Q: The target is a penicillinase repressor from Floricoccus, possibly a single domain of it: MQKINPKELEILDILWNKAVPMTSKDILEADSNLVMSTIQSTLKKLLKKELVVVDGITYSGTVLTRTYVPTLSQEEFVLNQYKGLDAKNLVSLLIANTDESNRKATISEIDKIVKEAKKSL

The starting binder is a nanobody: QVQLQESGGGLVQAGDSLRLSCAASGRTFSTNFMGWFRQAPGKEREFVAGIFRVVGTTHYADFVKGRFTISRDNVKNTVYLQMNSLKPEDTAVYYCAAIRRGPYSEYEEDYDYWGQGTQVTVSS

Predicted starting complex, target first:
Amino acid sequence: MQKINPKELEILDILWNKAVPMTSKDILEADSNLVMSTIQSTLKKLLKKELVVVDGITYSGTVLTRTYVPTLSQEEFVLNQYKGLDAKNLVSLLIANTDESNRKATISEIDKIVKEAKKSL
Amino acid sequence: QVQLQESGGGLVQAGDSLRLSCAASGRTFSTNFMGWFRQAPGKEREFVAGIFRVVGTTHYADFVKGRFTISRDNVKNTVYLQMNSLKPEDTAVYYCAAIRRGPYSEYEEDYDYWGQGTQVTVSS
């Protein structure tokens, strides 16, 4: 289990929710309670932990700047952080917490995943 | 360890399309970027296209932009290269490759895992 401080998790949450490559300025704009110096020092820690990598370069105004992406999805991060998660309980909770309007589609997608997994047995 | 297996190569005529597949097996969580290189006879291996596993952003070499499209299926752990409007100059062995933890790169030495290659031949 890798130690993650609250600011690291806060920036990871922003990256997961936005689901696009983000600059430091994009992260600042996503959460006005963060300050740029904290974002930059936290990104440095996330890079060292290999939880974030540089995706590429883009313009921020007239200046070329780095974009960042997470190396793990939120779900992969959770699975790495917590050993002993019960697959049946987790799937049941995910289905139960899906909005009524989306539940049928979610169950259909899970069914496809289970059917595909059975081919590897 | 991650193992990569390409498929979909073959002989086609100029103007045709082909779709290459690269199936990944093993610890697929351990790669953040997968892509394609190609090597024509007597030439160095060159980057074609790549895609990040989590965010799904794509990168293309200038020569193939607009004609090739990279995509992925995370359930099957497979990356696809759709190649349209093929030219004889696209004739090469196409290799799937993956970066374990590093940033995007067009340099072959930055890739940790490689497939065996699949031949694409485009006749005029």
């Amino acid at each position: 289990m890798q130690k993650i401080n609250p600011k690291e998790l806060e920036i990871l949450d922003i990256l997961w929710n936005k689901a696009v490559p983000m600059t430091s300025k994009d992260i600042l704009e996503a959460d006005s309670n963060l300050v740029m110096s904290t974002i930059q020092s936290t990104l440095k820690k996330l890079l060292k932990k290999e939880l974030v990598v540089v995706d590429g370069i883009t313009y921020s105004g007239t200046v070329l700047t780095r974009t960042y992406v997470p190396t793990l999805s939120q779900e992969e991060f959770v699975l790495n952080q917590y050993k002993g998660l019960d697959a049946k309980n987790l799937v049941s909770l995910l289905i139960a917490n899906t909005d009524e309007s989306n539940r049928k589609a979610t169950i259909s997608e899970i069914d496809k995943i289970v059917k595909e997994a059975k081919k590897s047995l | 360890q991650v193992q990569l297996q390409e498929s979909g190569g073959g002989l086609v005529q100029a103007g045709d399309s082909l779709r290459l597949s690269c199936a990944a097996s093993g610890r697929t969580f351990s790669t953040n970027f997968m892509g394609w290189f190609r090597q024509a006879p007597g030439k160095e291996r060159e980057f074609v296209a790549g895609i990040f596993r989590v965010v799904g952003t794509t990168h293309y070499a200038d020569f193939v932009k607009g004609r090739f499209t990279i995509s992925r299926d995370n359930v099957k752990n497979t990356v696809y290269l759709q190649m349209n409007s093929l030219k004889p100059e696209d004739t090469a062995v196409y290799y799937c490759a993956a970066i374990r933890r590093g940033p995007y790169s067009e340099y072959e030495e930055d890739y940790d895992y490689w497939g065996q290659g699949t031949q694409v031949t485009v006749s005029s």

Where do they meet?

A: Mainly along the target's strands around D55 and V69 and the adjoining loops. The binder's CDR2 dominates: F52 lies against target D55 and V69, R53 hydrogen-bonds to the T71 backbone and forms a salt bridge with E76, V54 rests on T71 through S73, and V55 and T57 meet P21. Binder H59 hydrogen-bonds to D55, and R101 in CDR3 touches target E50.

Numbering runs sequentially along each chain, with no antibody scheme. All structures and effects on binding here are computed, and none has been measured.

Q: Is the design with F52L and Y104W an improvement over the starting sequence?

A: No, it is predicted to be on par, so the start remains the parent sequence. Leucine keeps the phenylalanine's contacts with target D55 and V69, suggesting that an aromatic ring is dispensable there. In CDR3, Y104 only grazes the target, whereas W104 lies against D55 and hydrogen-bonds to its backbone, with no net benefit for the pair.

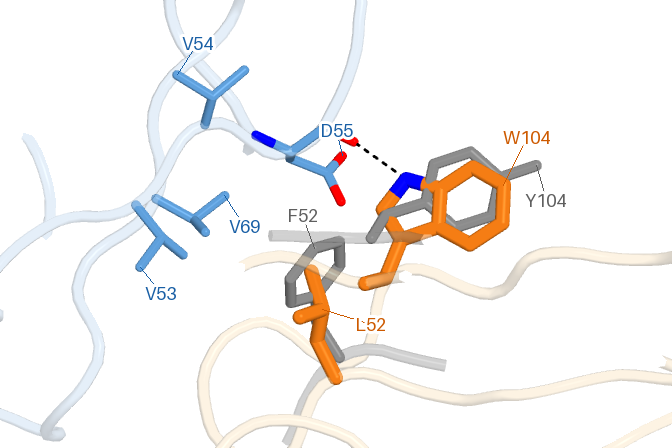
F52L and Y104W near target V53, V54, D55 and V69, with old side chains gray, new ones orange and target residues blue. Only one of the repeated predictions is pictured each time, with dashes for its possible hydrogen bonds; some don't hold up in repeat predictions, and the text doesn't count them.

Q: How would F52D with H59K change the interaction?

A: It is predicted to weaken it greatly, and neither mutation is kept. Both original residues contact target D55, but the variant cannot be placed reliably. An aspartate at 52 may repel D55 and sit poorly against nonpolar V69, although replacing the histidine could also contribute.

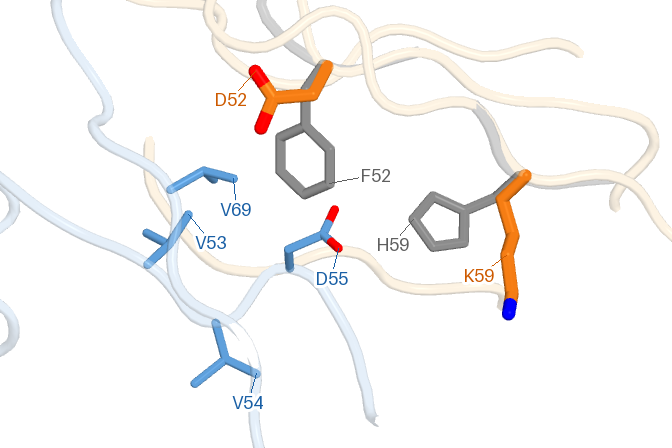
F52D and H59K laid onto the earlier design's pose, with target V53, V54, D55 and V69.

Q: Is binding diminished in the R101Y design?

A: Yes, sharply in the prediction, so the parent sequence stays. Arginine lies against target E50, and with tyrosine no dependable binding arrangement emerges. Losing a positive charge beside that glutamate may be costly in this sequence.

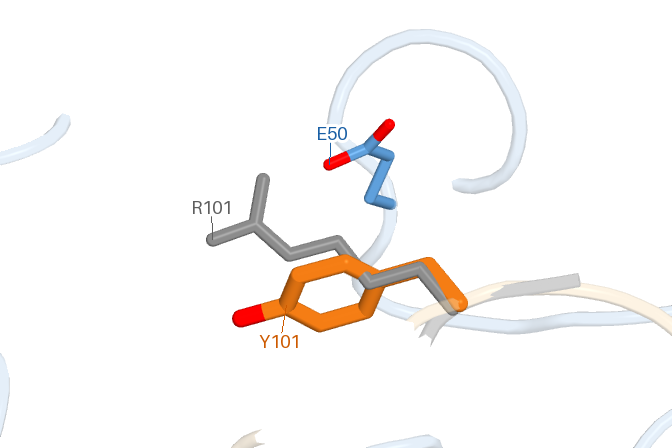
R101Y beside target E50.

Q: Does V54L improve on the parent sequence?

A: No, it is a predicted step backward and is dropped. This CDR2 valine fits against target T71, L72 and S73. Leucine is longer and branches farther out, which may suit that surface less well, but its placement is too uncertain to tell.

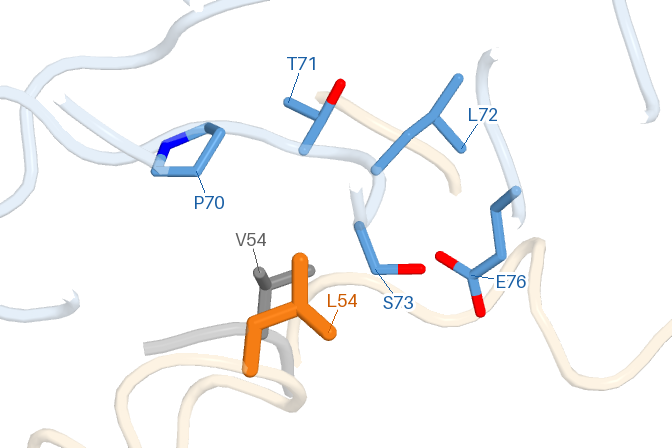
V54L with target P70, T71, L72, S73 and E76.

Q: What would T57S do to the interaction?

A: It is expected to strengthen it, and this design becomes the parent sequence. Serine keeps the threonine's contact with target P21 and adds a hydrogen bond to D55. Binder H59 also settles against D55 and bonds to its backbone. Removing a methyl group may let the hydroxyl turn toward the carboxylate.

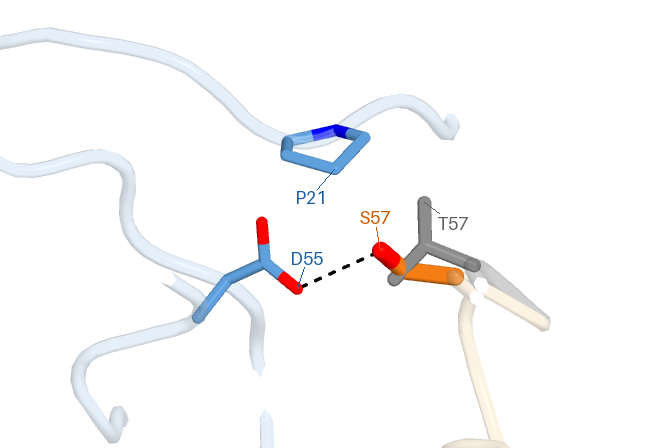
T57S with target P21 and D55.

Q: Does F52R diminish binding?

A: No, predicted binding is about unchanged, and the mutation is not adopted. Arginine keeps contact with target D55 and V69, gives up V53 and forms a salt bridge with D55. CDR3 gains contacts too, with P103 against target V54 and Y104 pairing backbone to backbone with D55. However, binder S57 loses its bond to D55 and H59 loses part of its hold, so the gains and losses may cancel.

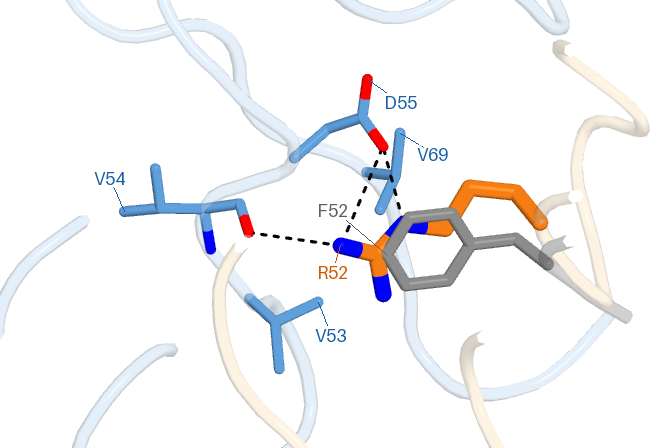
F52R with target V53, V54, D55 and V69.

Q: Is V54I with Y104K an improvement?

A: No, the pair is computed to bind less well and is set aside. Isoleucine keeps target L72 and S73 but loses the valine's contact with T71. Lysine reaches D55 and bonds to its backbone, where tyrosine hardly makes contact, while binder H59 lets go of D55. This design cannot separate the two mutations' effects.

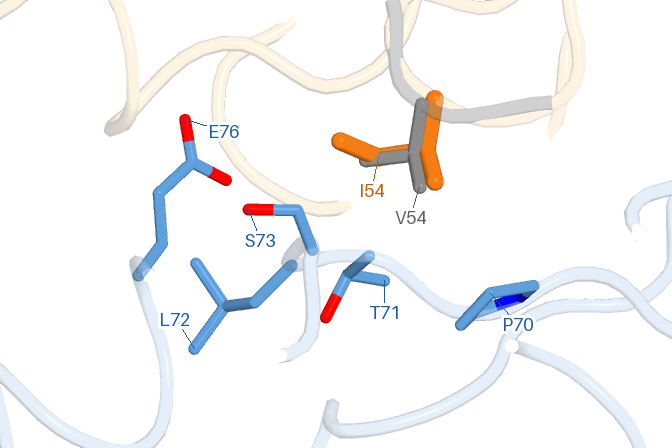
V54I with target P70, T71, L72, S73 and E76.

Q: How would F52R and R101Y together change the interaction?

A: They are predicted to strengthen it, and both enter the parent sequence. R52 again forms a salt bridge with target D55. Y101 gives up the arginine's salt bridge with E50, but lies against E50, V53 and T71 and hydrogen-bonds to the backbones of target L47 and V52. Binder R100 takes over the pairing with E50, and P103 and Y104 engage the target strand. A few contacts go, including the bond from S57 to D55.

Separately, F52R is neutral and R101Y is very unfavorable in the starting sequence. The tyrosine therefore seems to depend on its context, which now includes both R52 and S57.

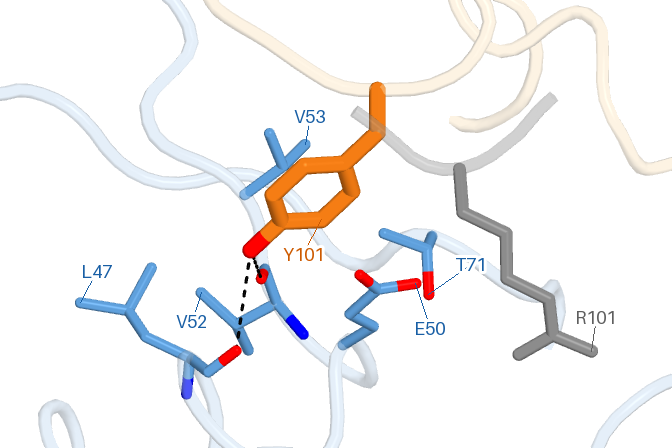
R101Y with target L47, E50, V52, V53 and T71.

Q: Is binding diminished by Y101M?

A: No, it is modelled as about the same, and the parent sequence keeps tyrosine. Methionine still touches target E50 and T71, but lacks the V53 contact and the backbone hydrogen bonds. Those bonds thus appear dispensable, and covering this patch with a largely nonpolar side chain may be enough.

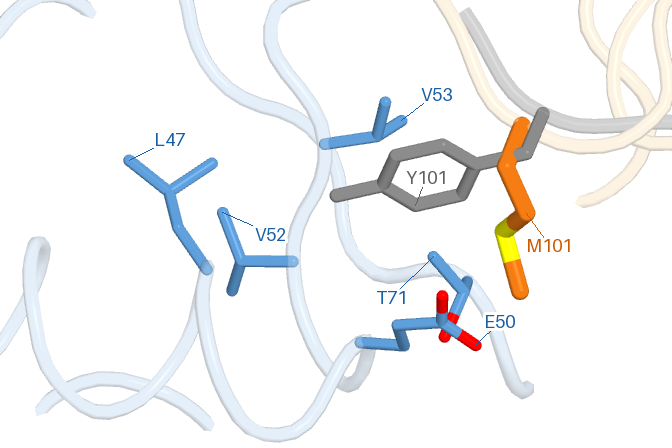
Y101M with target L47, E50, V52, V53 and T71.

Q: Is R52Y an improvement?

A: No, it is a large predicted step backward and is discarded. Tyrosine cannot form the arginine's salt bridge with target D55, and the complex loses any trustworthy arrangement. Since phenylalanine is tolerated alongside R101, the charge at 52 may matter especially once 101 is uncharged.

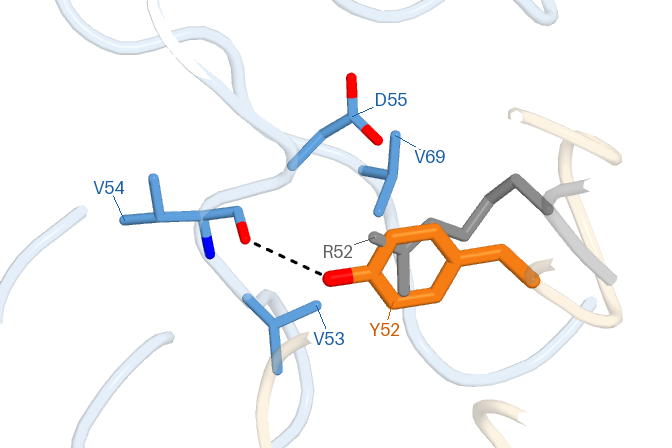
R52Y with target V53, V54, D55 and V69.

Q: How would V54I alone change the interaction?

A: It would weaken it greatly, according to the prediction, so valine stays. Isoleucine retains target T71, L72 and S73 and adds P70, yet binder Y101 loses its bond to the L47 backbone. The extra methyl group may shift how the nanobody sits, though these small contact changes do not account for so large a drop.

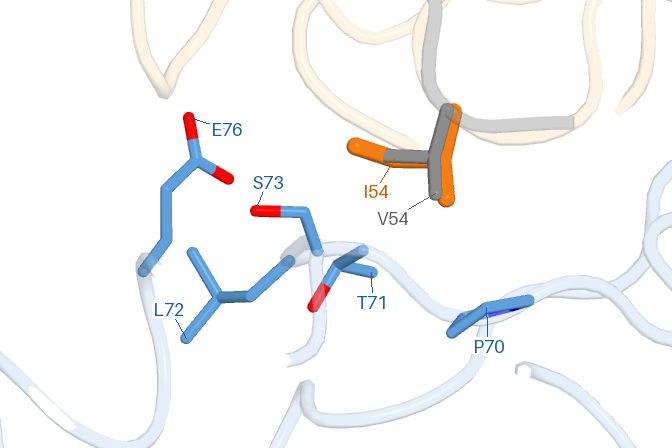
V54I with target P70, T71, L72, S73 and E76.

Q: Is binding diminished in the R53F design?

A: Yes, severely in the prediction, and R53 is retained. This CDR2 arginine bonds to the target's T71 backbone and pairs with E76. A phenylalanine side chain can do neither, which probably explains why the variant finds no convincing position.

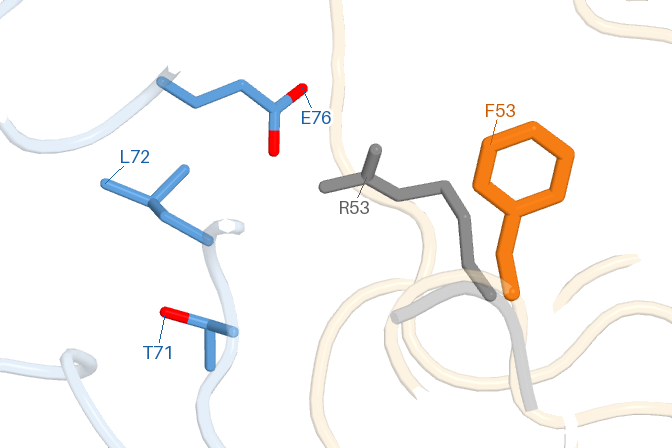
R53F with target T71, L72 and E76.

Q: Does V54T improve on the parent sequence?

A: No, predicted binding is weaker, and the mutation is dropped. Threonine keeps target T71 and L72, trades S73 for P70 and hydrogen-bonds to the P70 backbone. It is close to valine in shape, so the loss suggests that this spot prefers a nonpolar group even when a hydroxyl finds a partner.

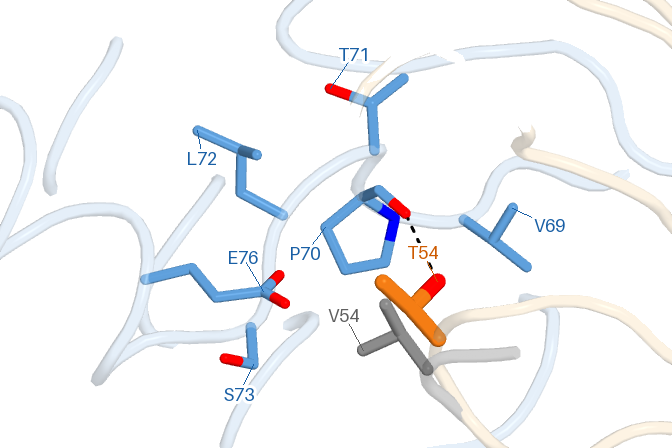
V54T with target V69, P70, T71, L72, S73 and E76.

Q: What would Y104K alone do?

A: It is expected to strengthen the interaction, and it joins the parent sequence. Lysine keeps the backbone pairing and contact with target D55, and loses the tyrosine's contact with G56. The contacts do not explain the gain. A positive charge near D55 may help, although no salt bridge appears.

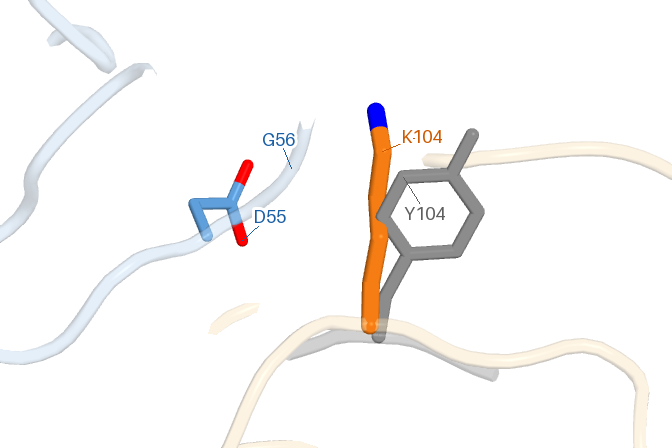
Y104K with target D55 and G56.

Q: Do R52V and V54Y together diminish binding?

A: Yes, predicted binding falls steeply, and neither is kept. Valine at 52 loses the salt bridge and only brushes target D55 and V69. Tyrosine at 54 reaches target W16, bonding to its backbone, and adds P70 but leaves T71. Binder N32 also leaves T71, and S57 leaves P21. Either the lost charge or the added bulk could be responsible.

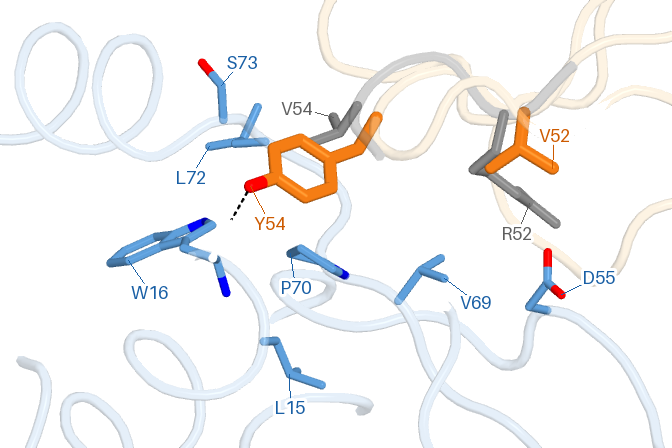
V54Y and R52V with target L15, W16, D55, V69, P70, L72 and S73.

Q: Which design is best overall?

A: The one carrying F52R, T57S, R101Y and Y104K, which has a confidently modelled interface and is predicted to bind far better than the start: QVQLQESGGGLVQAGDSLRLSCAASGRTFSTNFMGWFRQAPGKEREFVAGIRRVVGSTHYADFVKGRFTISRDNVKNTVYLQMNSLKPEDTAVYYCAAIRYGPKSEYEEDYDYWGQGTQVTVSS

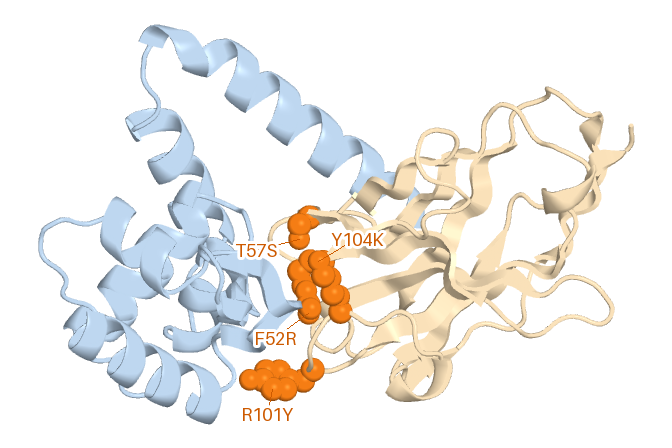
The whole final complex, with the target pale blue, the binder pale orange and side chains that differ from the start as orange spheres.

Q: What does this target want from a binder?

A: The predictions favor positive charges facing its acidic residues: binder R52 at D55, R53 at E76 and R100 at E50. They also favor lysine at 104, whose backbone pairs with that of D55. Between these polar contacts they prefer a compact, nonpolar valine at binder 54 against target T71 through S73, with binder V55 covering P21, V69 and P70 and a small serine at 57 beside P21. With R52 and S57 present, tyrosine or methionine suits position 101, against E50 and T71.

They disfavor larger or polar residues at 54, an aromatic replacement for R53, and removing the charge at 52 once Y101 is in place. An acidic residue facing D55 is probably also best avoided. Added contacts alone are a poor guide, and a mutation's predicted value can reverse when nearby binder residues change.